# Mutating a nanobody against a bacterial antibiotic biosynthesis monooxygenase

The surface covered by the nanobody comprised one face of a helix, the loop that follows it and the adjoining strand. It belonged to a bacterial antibiotic biosynthesis monooxygenase, of which the sequence used may be a single domain. All structures and binding outcomes described here were predicted computationally, and none was measured in an assay.

Target sequence: MIYVTAFLEVKPGNRAKLVEEFQKIVPEVLAEEGCLGYVPTIDTADPVVDAQTVRPEVVTVVEQWESPAALKAHLDAPHMAAFRERVGDILENVTLYVTEPTQ

Starting nanobody: EVQVVESGGGLVQPGGSLRLSCAASGFASGTKIILIAWYRQAPGNQHERVAIIKEDGSTKYRDSVKGRFTISRDNAKNTGYLQMNSLKSEDTAVYYCATASLDEIFKYGKAFYWGQGTQVTVSS

Computed backbone of the complex, before any changes:
């Protein structure tokens, strides 16, 4: 089992549009073999802890996959290619971390 | 509270049939279940997906069950079904139902709700 944390930064004013586009693909992603979780999130409106900087133009996707192979298949899926095409012009930056349980 | 409950498991001989049911309850009124999936796990094995059905009725099956198993759903009852025909000893496992809805994902961050499982045993 592996976890993915993806940070998608959008050009100013486009976060709501990105959330709408995620709503369209979540059913397809959850139907993928090996998907155990796929949850788009946004920062809380106010900082919860002193160390938090609230990022108004970021969507964070919290994911779980059965294996690295499942994640690779996901990235190659046609609905992900279509998603990237629909949102590509509003994205500023994408950072992705793939992690595993410590034990 | 959201609950997912499987039923219909049991002991059958090879070549026999079983029909599993997956009842989902406790969702807010008007909630759409966007997909229902069946998984199974035999002792010492990893979970494996058996079948999935989306809200629009489209389905996917694991190759080893194609032609023998049929997944279906009744949207009015929030219930999914797995018709299992021509059962083999290799189908012996605990079968789990999983359900998802957009409201639960976007409001509560919960992708899947899982049942407790129902035992299917195929032996002579």
């Amino acid at each position: 089992m592996i976890y993915v944390t993806a940070f998608l930064e959008v050009k100013p004013g486009n976060r709501a549009k990105l959330v709408e586009e995620f709503q369209k693909i979540v059913p397809e992603v959850l139907a993928e073999e090996g998907c155990l979780g796929y949850v788009p999130t946004i920062d809380t409106a106010d900082p919860v802890v002193d160390a938090q900087t609230v990022r108004p133009e970021v969507v964070t996707v919290v994911e779980q996959w059965e294996s690295p192979a499942a994640l690779k298949a996901h990235l190659d899926a046609p609905h992900m290619a279509a998603f990237r095409e629909r949102v590509g012009d509003i994205l500023e930056n994408v950072t992705l971390y793939v992690t595993e349980p410590t034990q | 509270e959201v609950q997912v409950v499987e039923s219909g498991g049991g002991l059958v001989q090879p070549g026999g049939s079983l029909r599993l049911s997956c009842a989902a309850s406790g969702f807010a009124s008007g909630t759409k279940i966007i997909l229902i999936a069946w998984y199974r796990q035999a002792p010492g094995n990893q979970h494996e997906r058996v079948a999935i059905i989306k809200e629009d009725g489209s389905t996917k099956y694991r190759d080893s069950v194609k032609g023998r198993f049929t997944i279906s759903r009744d949207n009015a009852k929030n219930t999914g079904y797995l018709q299992m025909n021509s059962l083999k000893s290799e189908d012996t496992a605990v079968y789990y139902c999983a359900t998802a809805s957009l409201d639960e994902i976007f409001k509560y961050g919960k992708a899947f709700y899982w049942g407790q499982g129902t035992q299917v045993t195929v032996s002579s």

Numbering is sequential along each chain and follows no antibody scheme. Residues belong to the nanobody unless identified as the target's.

In the starting model, CDR1 and CDR2 lay against the target helix between Pro27 and Ala31, framework Arg49 reached target Ala31 and Glu33, and CDR3 spanned helix and strand. Each design was made from, and compared with, the best so far, termed the incumbent.

## Phe106→Met

Phe106, in CDR3, rested against target Gln23, Val26 and Pro40. Its mutation to methionine was predicted to strengthen binding and was carried forward. Met106 kept target Gln23 and Pro40, while Ile105 took up target Val26 and Leu102 left target Pro27. A slimmer, flexible side chain may have let the neighbouring isoleucine settle against the helix.

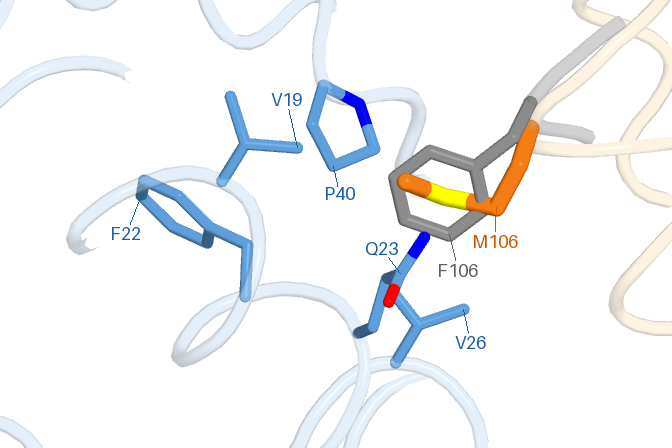
Phe106→Met, with the old side chain in gray, the new one in orange, and target Val19, Phe22, Gln23, Val26 and Pro40 in blue. In every panel, a dashed line is a polar contact in that particular model; the discussion ignores those that don't recur across predictions.

## Lys54→Met

Lys54, in CDR2, formed a salt bridge with target Glu28 and touched target Ala31. Methionine here gave a better predicted binder, which became the incumbent. The alanine contact survived and the salt bridge disappeared. Possibly the ion pair had not repaid the cost of partly removing a charge from water.

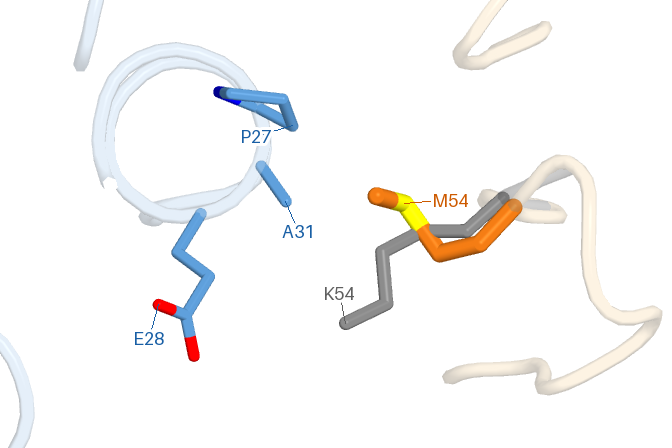
Lys54→Met beside target Pro27, Glu28 and Ala31.

## Met106→Ser/Phe112→Arg

Two CDR3 residues changed together: Met106, which met target Gln23 and Pro40, and Phe112, which lay on target Leu30 and Leu36. The pair was predicted to weaken binding greatly and was discarded. No reliable bound arrangement emerged, so contacts could not be assigned. Replacing hydrophobic groups with polar and charged ones was a plausible cause, but neither mutation could be blamed alone.

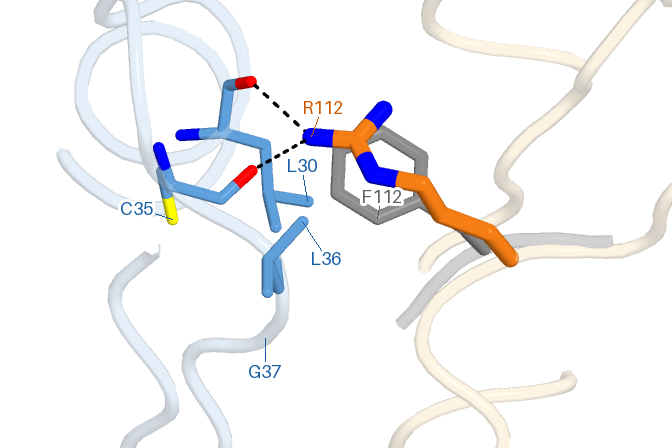
Phe112→Arg with target Leu30, Cys35, Leu36 and Gly37.

## Ile105→Met

Ile105, in CDR3, bridged target Val26 and Leu30 in the helix and target Val39 in the strand. With methionine, the design was a far poorer predicted binder, so isoleucine stayed. Met105 touched target Val26, Val39 and Pro40 but missed Leu30, and Arg49 lost a salt bridge to target Glu33. The compact, branched isoleucine probably fitted the helix better than a longer, linear chain.

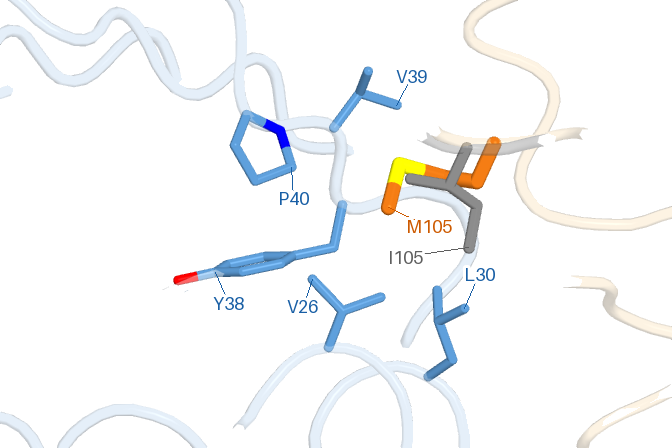
Ile105→Met among target Val26, Leu30, Tyr38, Val39 and Pro40.

## Met106→Ser/Phe112→Met

Serine again replaced Met106 beside target Gln23 and Pro40, while methionine replaced Phe112 on target Leu30 and Leu36. This combination was predicted to diminish binding and was dropped. Met112 retained both leucines, but Ser106 made no lasting contact and Ile105 left target Val26 and Leu30. Framework contacts also shifted: Tyr39 hydrogen-bonded to the backbone of target Gly34, His47 met target Glu66, and Arg62 replaced Arg49 in the salt bridge to target Glu33. Since the loss was milder than with Ser106 and Arg112, position 112 appeared to prefer a hydrophobic group to a positive charge.

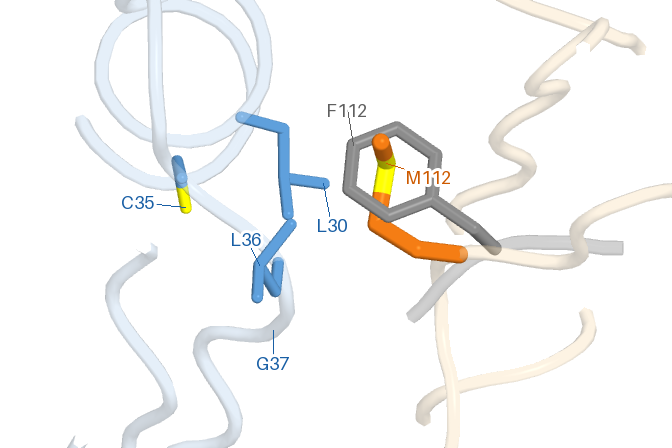
Phe112→Met with target Leu30, Cys35, Leu36 and Gly37.

## Leu102→Asn

Leu102, in CDR3, leaned on target Val26. Asparagine was predicted to weaken binding, and the incumbent stood. Asn102 hydrogen-bonded to the backbone of target Gln23 but gave up the valine, suggesting that a polar bond was worth less here than nonpolar packing.

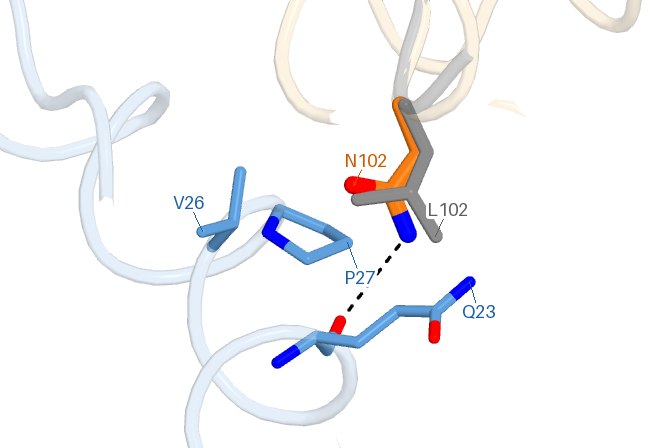
Leu102→Asn near target Gln23, Val26 and Pro27.

## Ala111→His

Ala111, in CDR3, only grazed target Leu30, Leu36, Gly37 and Tyr38. Histidine produced a much poorer predicted binder and was rejected. Its ring nevertheless met target Gly37 and Val39, and it hydrogen-bonded to the backbone of target Tyr38. Elsewhere, Met54 gained target Pro27 and Leu35 lost target Ala31. These contacts did not explain so large a decline, although the rigid ring may have been awkward to accommodate.

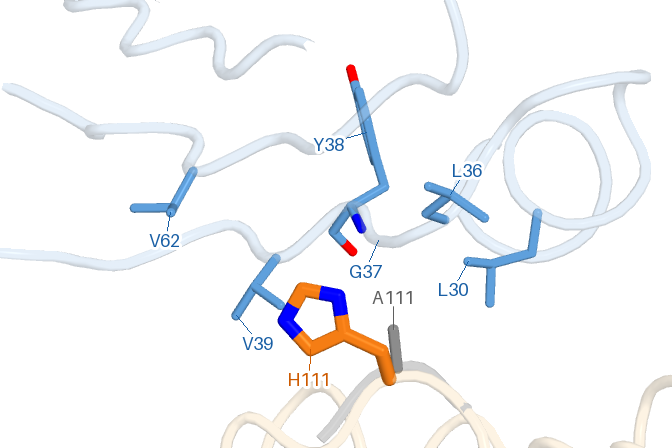
Ala111→His with target Leu30, Leu36, Gly37, Tyr38, Val39 and Val62.

## Tyr108→Lys/Ala111→Thr

Tyr108, in CDR3, had no persistent contact with the target, and Ala111 lightly brushed target Leu30 and the strand. Together, lysine and threonine were predicted to boost binding, and both entered the incumbent. Lys108 likewise found no stable partner, whereas Thr111 sat against target Leu30 and Gly37 and hydrogen-bonded to the backbone of target Tyr38. Leu35 lost target Ala31, and Ile105 lost target Val39. A small hydroxyl-bearing residue plausibly suited the strand's accessible backbone, though this design did not separate the two mutations.

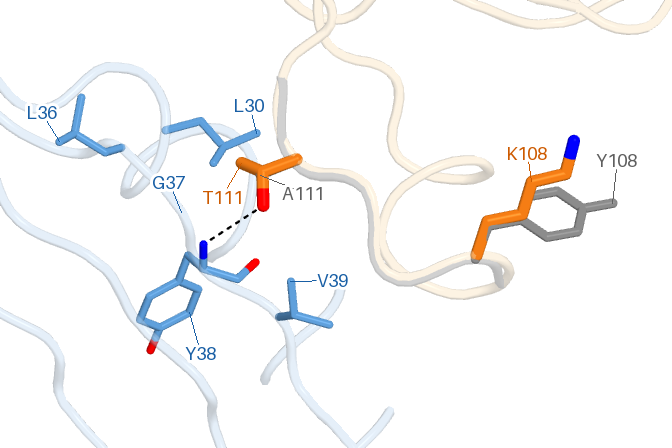
Tyr108→Lys/Ala111→Thr with target Leu30 and Leu36 to Val39.

## Ile105→Phe

Ile105 now contacted target Val26 and Leu30. Phenylalanine was predicted to diminish binding sharply and was not kept. The nanobody could no longer be placed on the target with confidence. Taken with the methionine result, this suggested that the site required a particular shape as well as hydrophobicity.

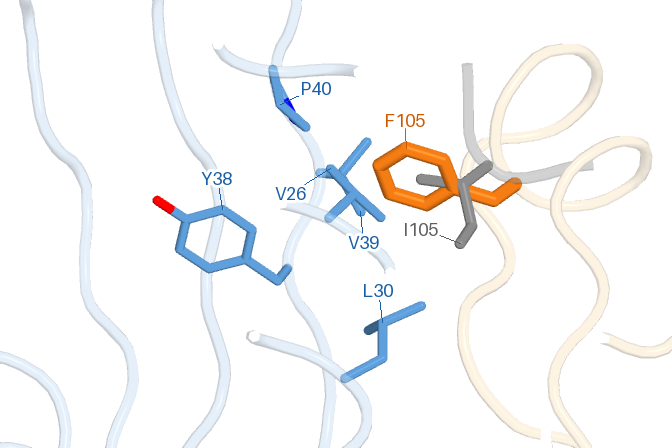
Ile105→Phe with target Val26, Leu30, Tyr38, Val39 and Pro40.

## Phe112→Ala

Phe112 covered target Leu30 and Leu36. Truncating it to alanine gave a far poorer predicted binder, and the ring was retained. Ala112 had no sustained contact, and Thr111 lost both target Leu30 and its hydrogen bond to target Tyr38, although Ile105 regained target Val39. The ring probably both shielded the leucines and steadied its neighbour against the strand.

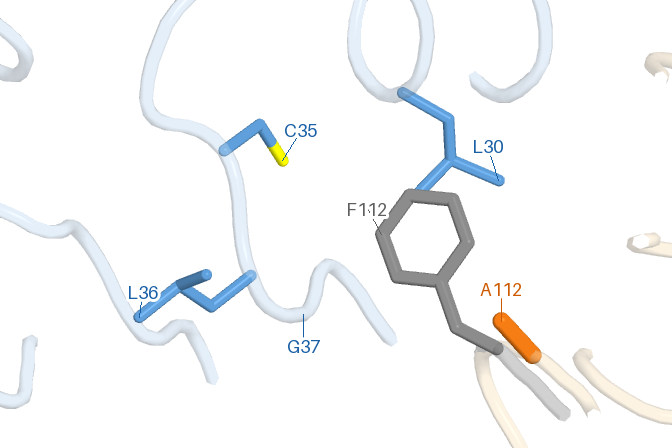
Phe112→Ala with target Leu30, Cys35, Leu36 and Gly37.

## Leu35→Ala

Leu35, in CDR1, touched target Leu30. Shortening it to alanine was predicted to strengthen binding, making this design the incumbent. Ala35 itself held no regular contact, but Ile34 reached target Leu30 and Arg49 gained a hydrogen bond to the backbone of target Glu32. Ile52 parted from target Ala31, and Thr111 from target Leu30. Removing bulk may have allowed the nanobody to sit more favorably over the end of the helix.

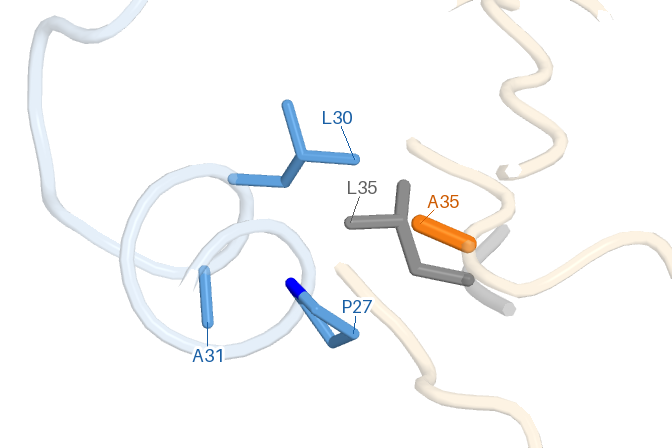
Leu35→Ala near target Pro27, Leu30 and Ala31.

## Thr111→Gly

Thr111 lay against target Gly37 and hydrogen-bonded to the backbone of target Tyr38. Glycine was predicted to weaken binding severely and was discarded. Gly111 lost both interactions and merely skimmed target Val39. The missing side chain was the likely cause, perhaps compounded by a more flexible loop.

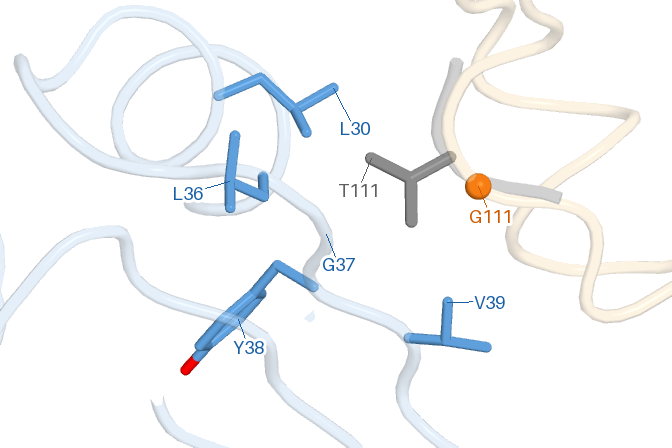
Thr111→Gly with target Leu30 and Leu36 to Val39.

## Met106→Phe/Thr111→Pro

Met106, on target Gln23 and Pro40, reverted to phenylalanine, while proline replaced Thr111 at target Gly37 and Tyr38. The result was a much poorer predicted binder, and neither mutation was kept. Phe106 spread over target Phe22, Gln23, Val26 and Pro40, and Pro111 touched target Gly37 and Val39 without a hydrogen bond. Ile105 traded target Val26 for Val39, Leu102 regained target Pro27, and Ile34 lost target Leu30. The missing bond, the altered isoleucine packing or both may have outweighed the broader aromatic contact.

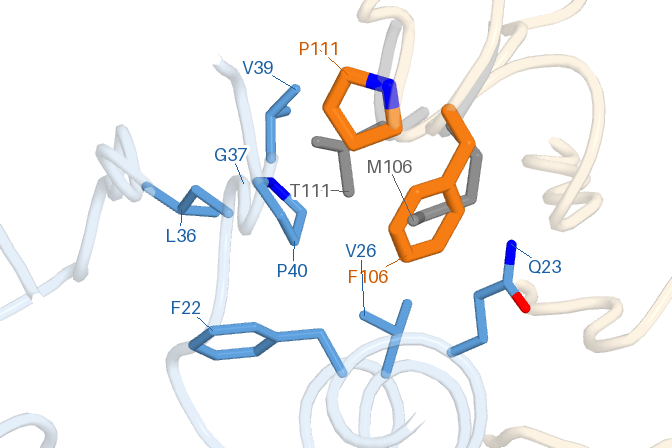
Met106→Phe/Thr111→Pro with target Phe22, Gln23, Val26, Leu36, Gly37, Val39 and Pro40.

## Ala100→Val

Ala100, in CDR3, made only glancing contact with target Leu30. Valine was predicted to diminish binding greatly, so alanine remained. Val100 engaged that leucine no more fully, while Ile34 lost it, Thr111 gained it and Ile105 picked up target Val39. The added bulk may have disturbed nearby packing, but the contacts gave no clear account of the size of the loss.

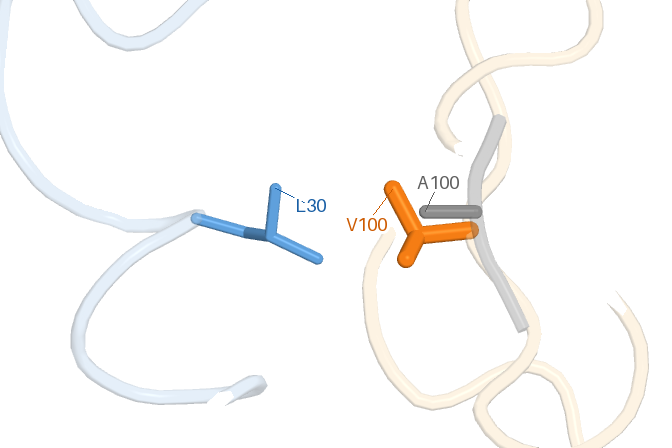
Ala100→Val beside target Leu30.

## Thr111→Ala

This reversion removed the threonine at target Gly37 and Tyr38 while leaving Lys108 in place. It was a far poorer predicted binder than the incumbent and was set aside. Ala111 still touched target Gly37 but lacked the hydrogen bond, and Ile105 gained target Val39. The comparison isolated the value of threonine, supporting the inference that it had contributed to the earlier paired gain.

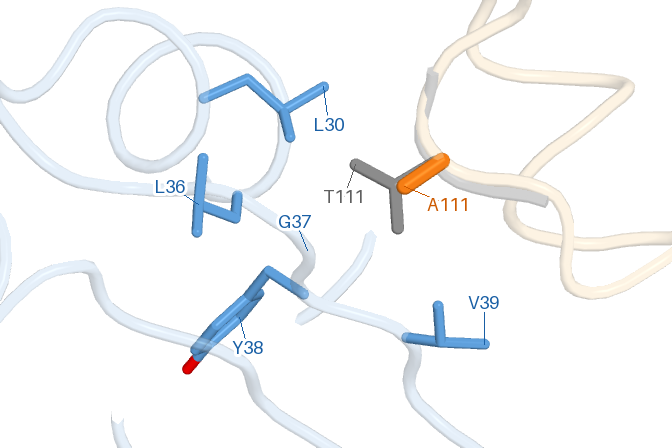
Thr111→Ala with target Leu30 and Leu36 to Val39.

## Thr111→Met

Methionine next replaced Thr111, the partner of target Gly37 and the Tyr38 backbone. The mutation was predicted to weaken binding and was not adopted. Met111 lay across target Leu30, Gly37 and Tyr38 without the hydrogen bond, while Ile105 lost target Leu30 and Phe112 lost target Leu36. Its extra packing may have offered partial compensation, since the decline was smaller than with alanine or glycine.

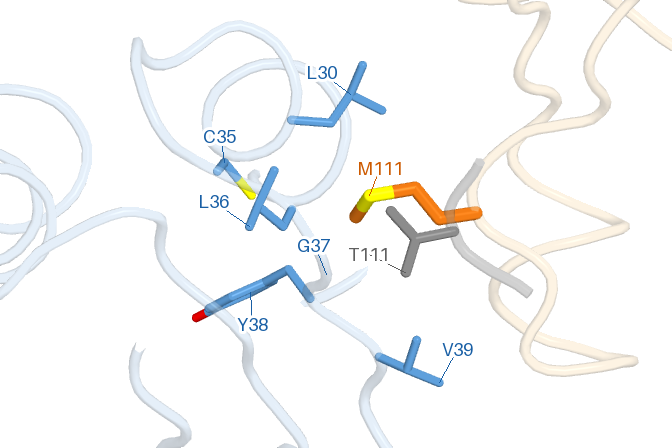
Thr111→Met with target Leu30 and Cys35 to Val39.

## Gly109→Ala/Thr111→Val

Gly109, in CDR3, scarcely reached target Val39, and Thr111 engaged target Gly37 and Tyr38. Mutating both was predicted to diminish binding steeply, leaving the incumbent unchanged. Ala109 stayed marginal, and Val111 kept only target Gly37. Ile34 lost target Leu30, Phe112 lost target Leu36, and Ile105 gained target Val39. Valine resembles threonine in shape but has no hydroxyl, which pointed to the lost hydrogen bond, although replacing the loop glycine could also have been costly.

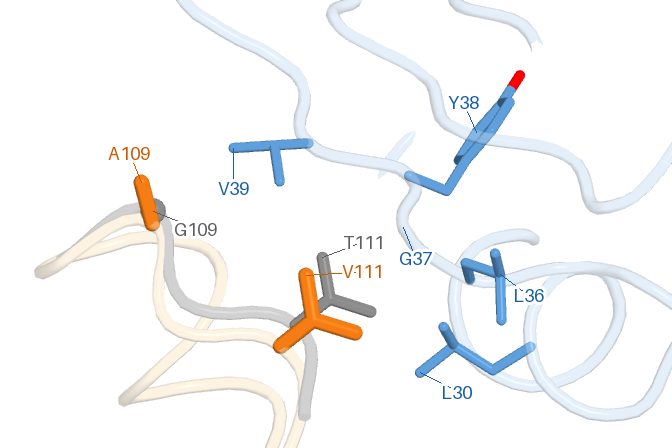
Gly109→Ala/Thr111→Val with target Leu30 and Leu36 to Val39.

## Met106→His

Met106 spanned target Gln23 and Pro40. Histidine made the design a poorer predicted binder, and methionine was retained. His106 held only target Gln23, while Ile105 lost target Val26 and Leu102 gained target Pro27. These neighbouring changes echoed those seen with phenylalanine, suggesting that a ring here seated the loop less well than a flexible chain.

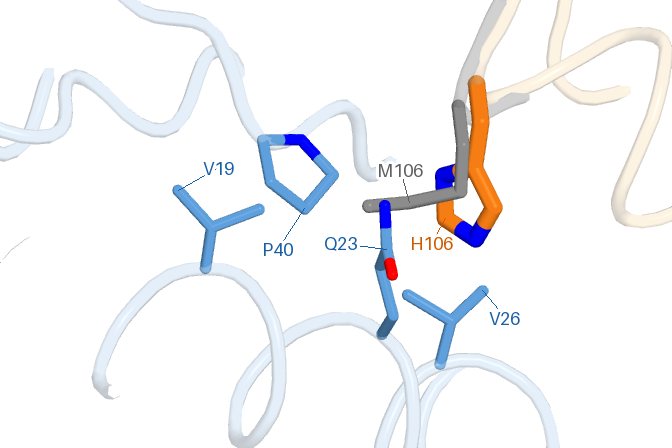
Met106→His near target Val19, Gln23, Val26 and Pro40.

## Thr111→Ser

Serine removed just a methyl group from Thr111, which contacted target Gly37 and bonded to the target's Tyr38 backbone. The mutation was predicted to weaken binding and was not carried forward. Ser111 preserved both interactions, although Ile34 lost target Leu30. Serine cost less than alanine, implying that the hydroxyl mattered, while threonine's methyl perhaps helped to orient it.

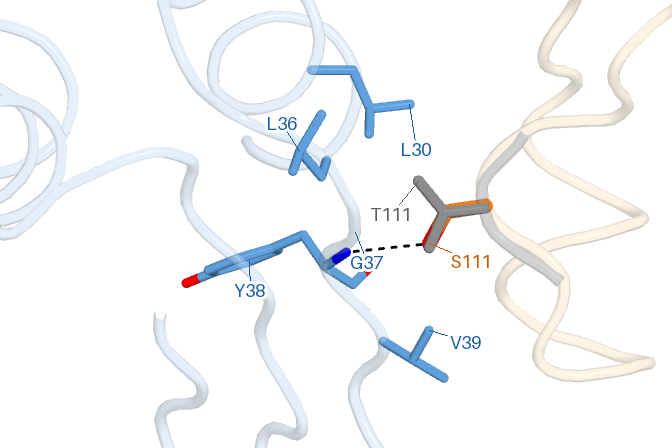
Thr111→Ser with target Leu30 and Leu36 to Val39.

## Leu35→Ala/Lys54→Met/Phe106→Met/Tyr108→Lys/Ala111→Thr

The best design overall carried these five mutations. It was a far better predicted binder than the starting nanobody, and its interface was modelled with confidence.

Final sequence: EVQVVESGGGLVQPGGSLRLSCAASGFASGTKIIAIAWYRQAPGNQHERVAIIMEDGSTKYRDSVKGRFTISRDNAKNTGYLQMNSLKSEDTAVYYCATASLDEIMKKGKTFYWGQGTQVTVSS

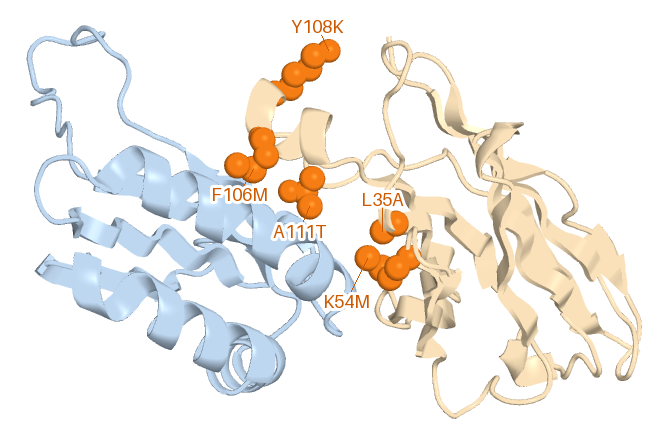
The whole final complex, with the target in pale blue, the nanobody in pale orange and the side chains that differ from the start as orange spheres.

The predictions favored closely fitted hydrophobic cover for the target's helix and strand. Ile34 lay on target Pro27 and Leu30, and Met54, preferred to lysine, on target Pro27 and Ala31. In CDR3, they favored a nonpolar Leu102 on target Gln23 and Val26, a branched Ile105 on target Val26 and Leu30, a flexible Met106 on target Gln23 and Pro40, and a large hydrophobic Phe112 on target Leu30 and Leu36.

The favored polar contacts were chiefly with the target's backbone. Position 111 was best served by a small hydroxyl-bearing residue, threonine above serine, bonded to target Tyr38. Arg49, never itself mutated, bonded to the backbone of target Ala31 and Glu32 and formed a salt bridge with target Glu33. Lys108 had no demonstrated role of its own.

Alanine was preferred to the larger residues examined at positions 35 and 100. The predictions also argued against rings at 105, 106 and 111, a linear methionine at 105, a small or positively charged residue at 112, and trading nonpolar packing for a hydrogen bond at 102.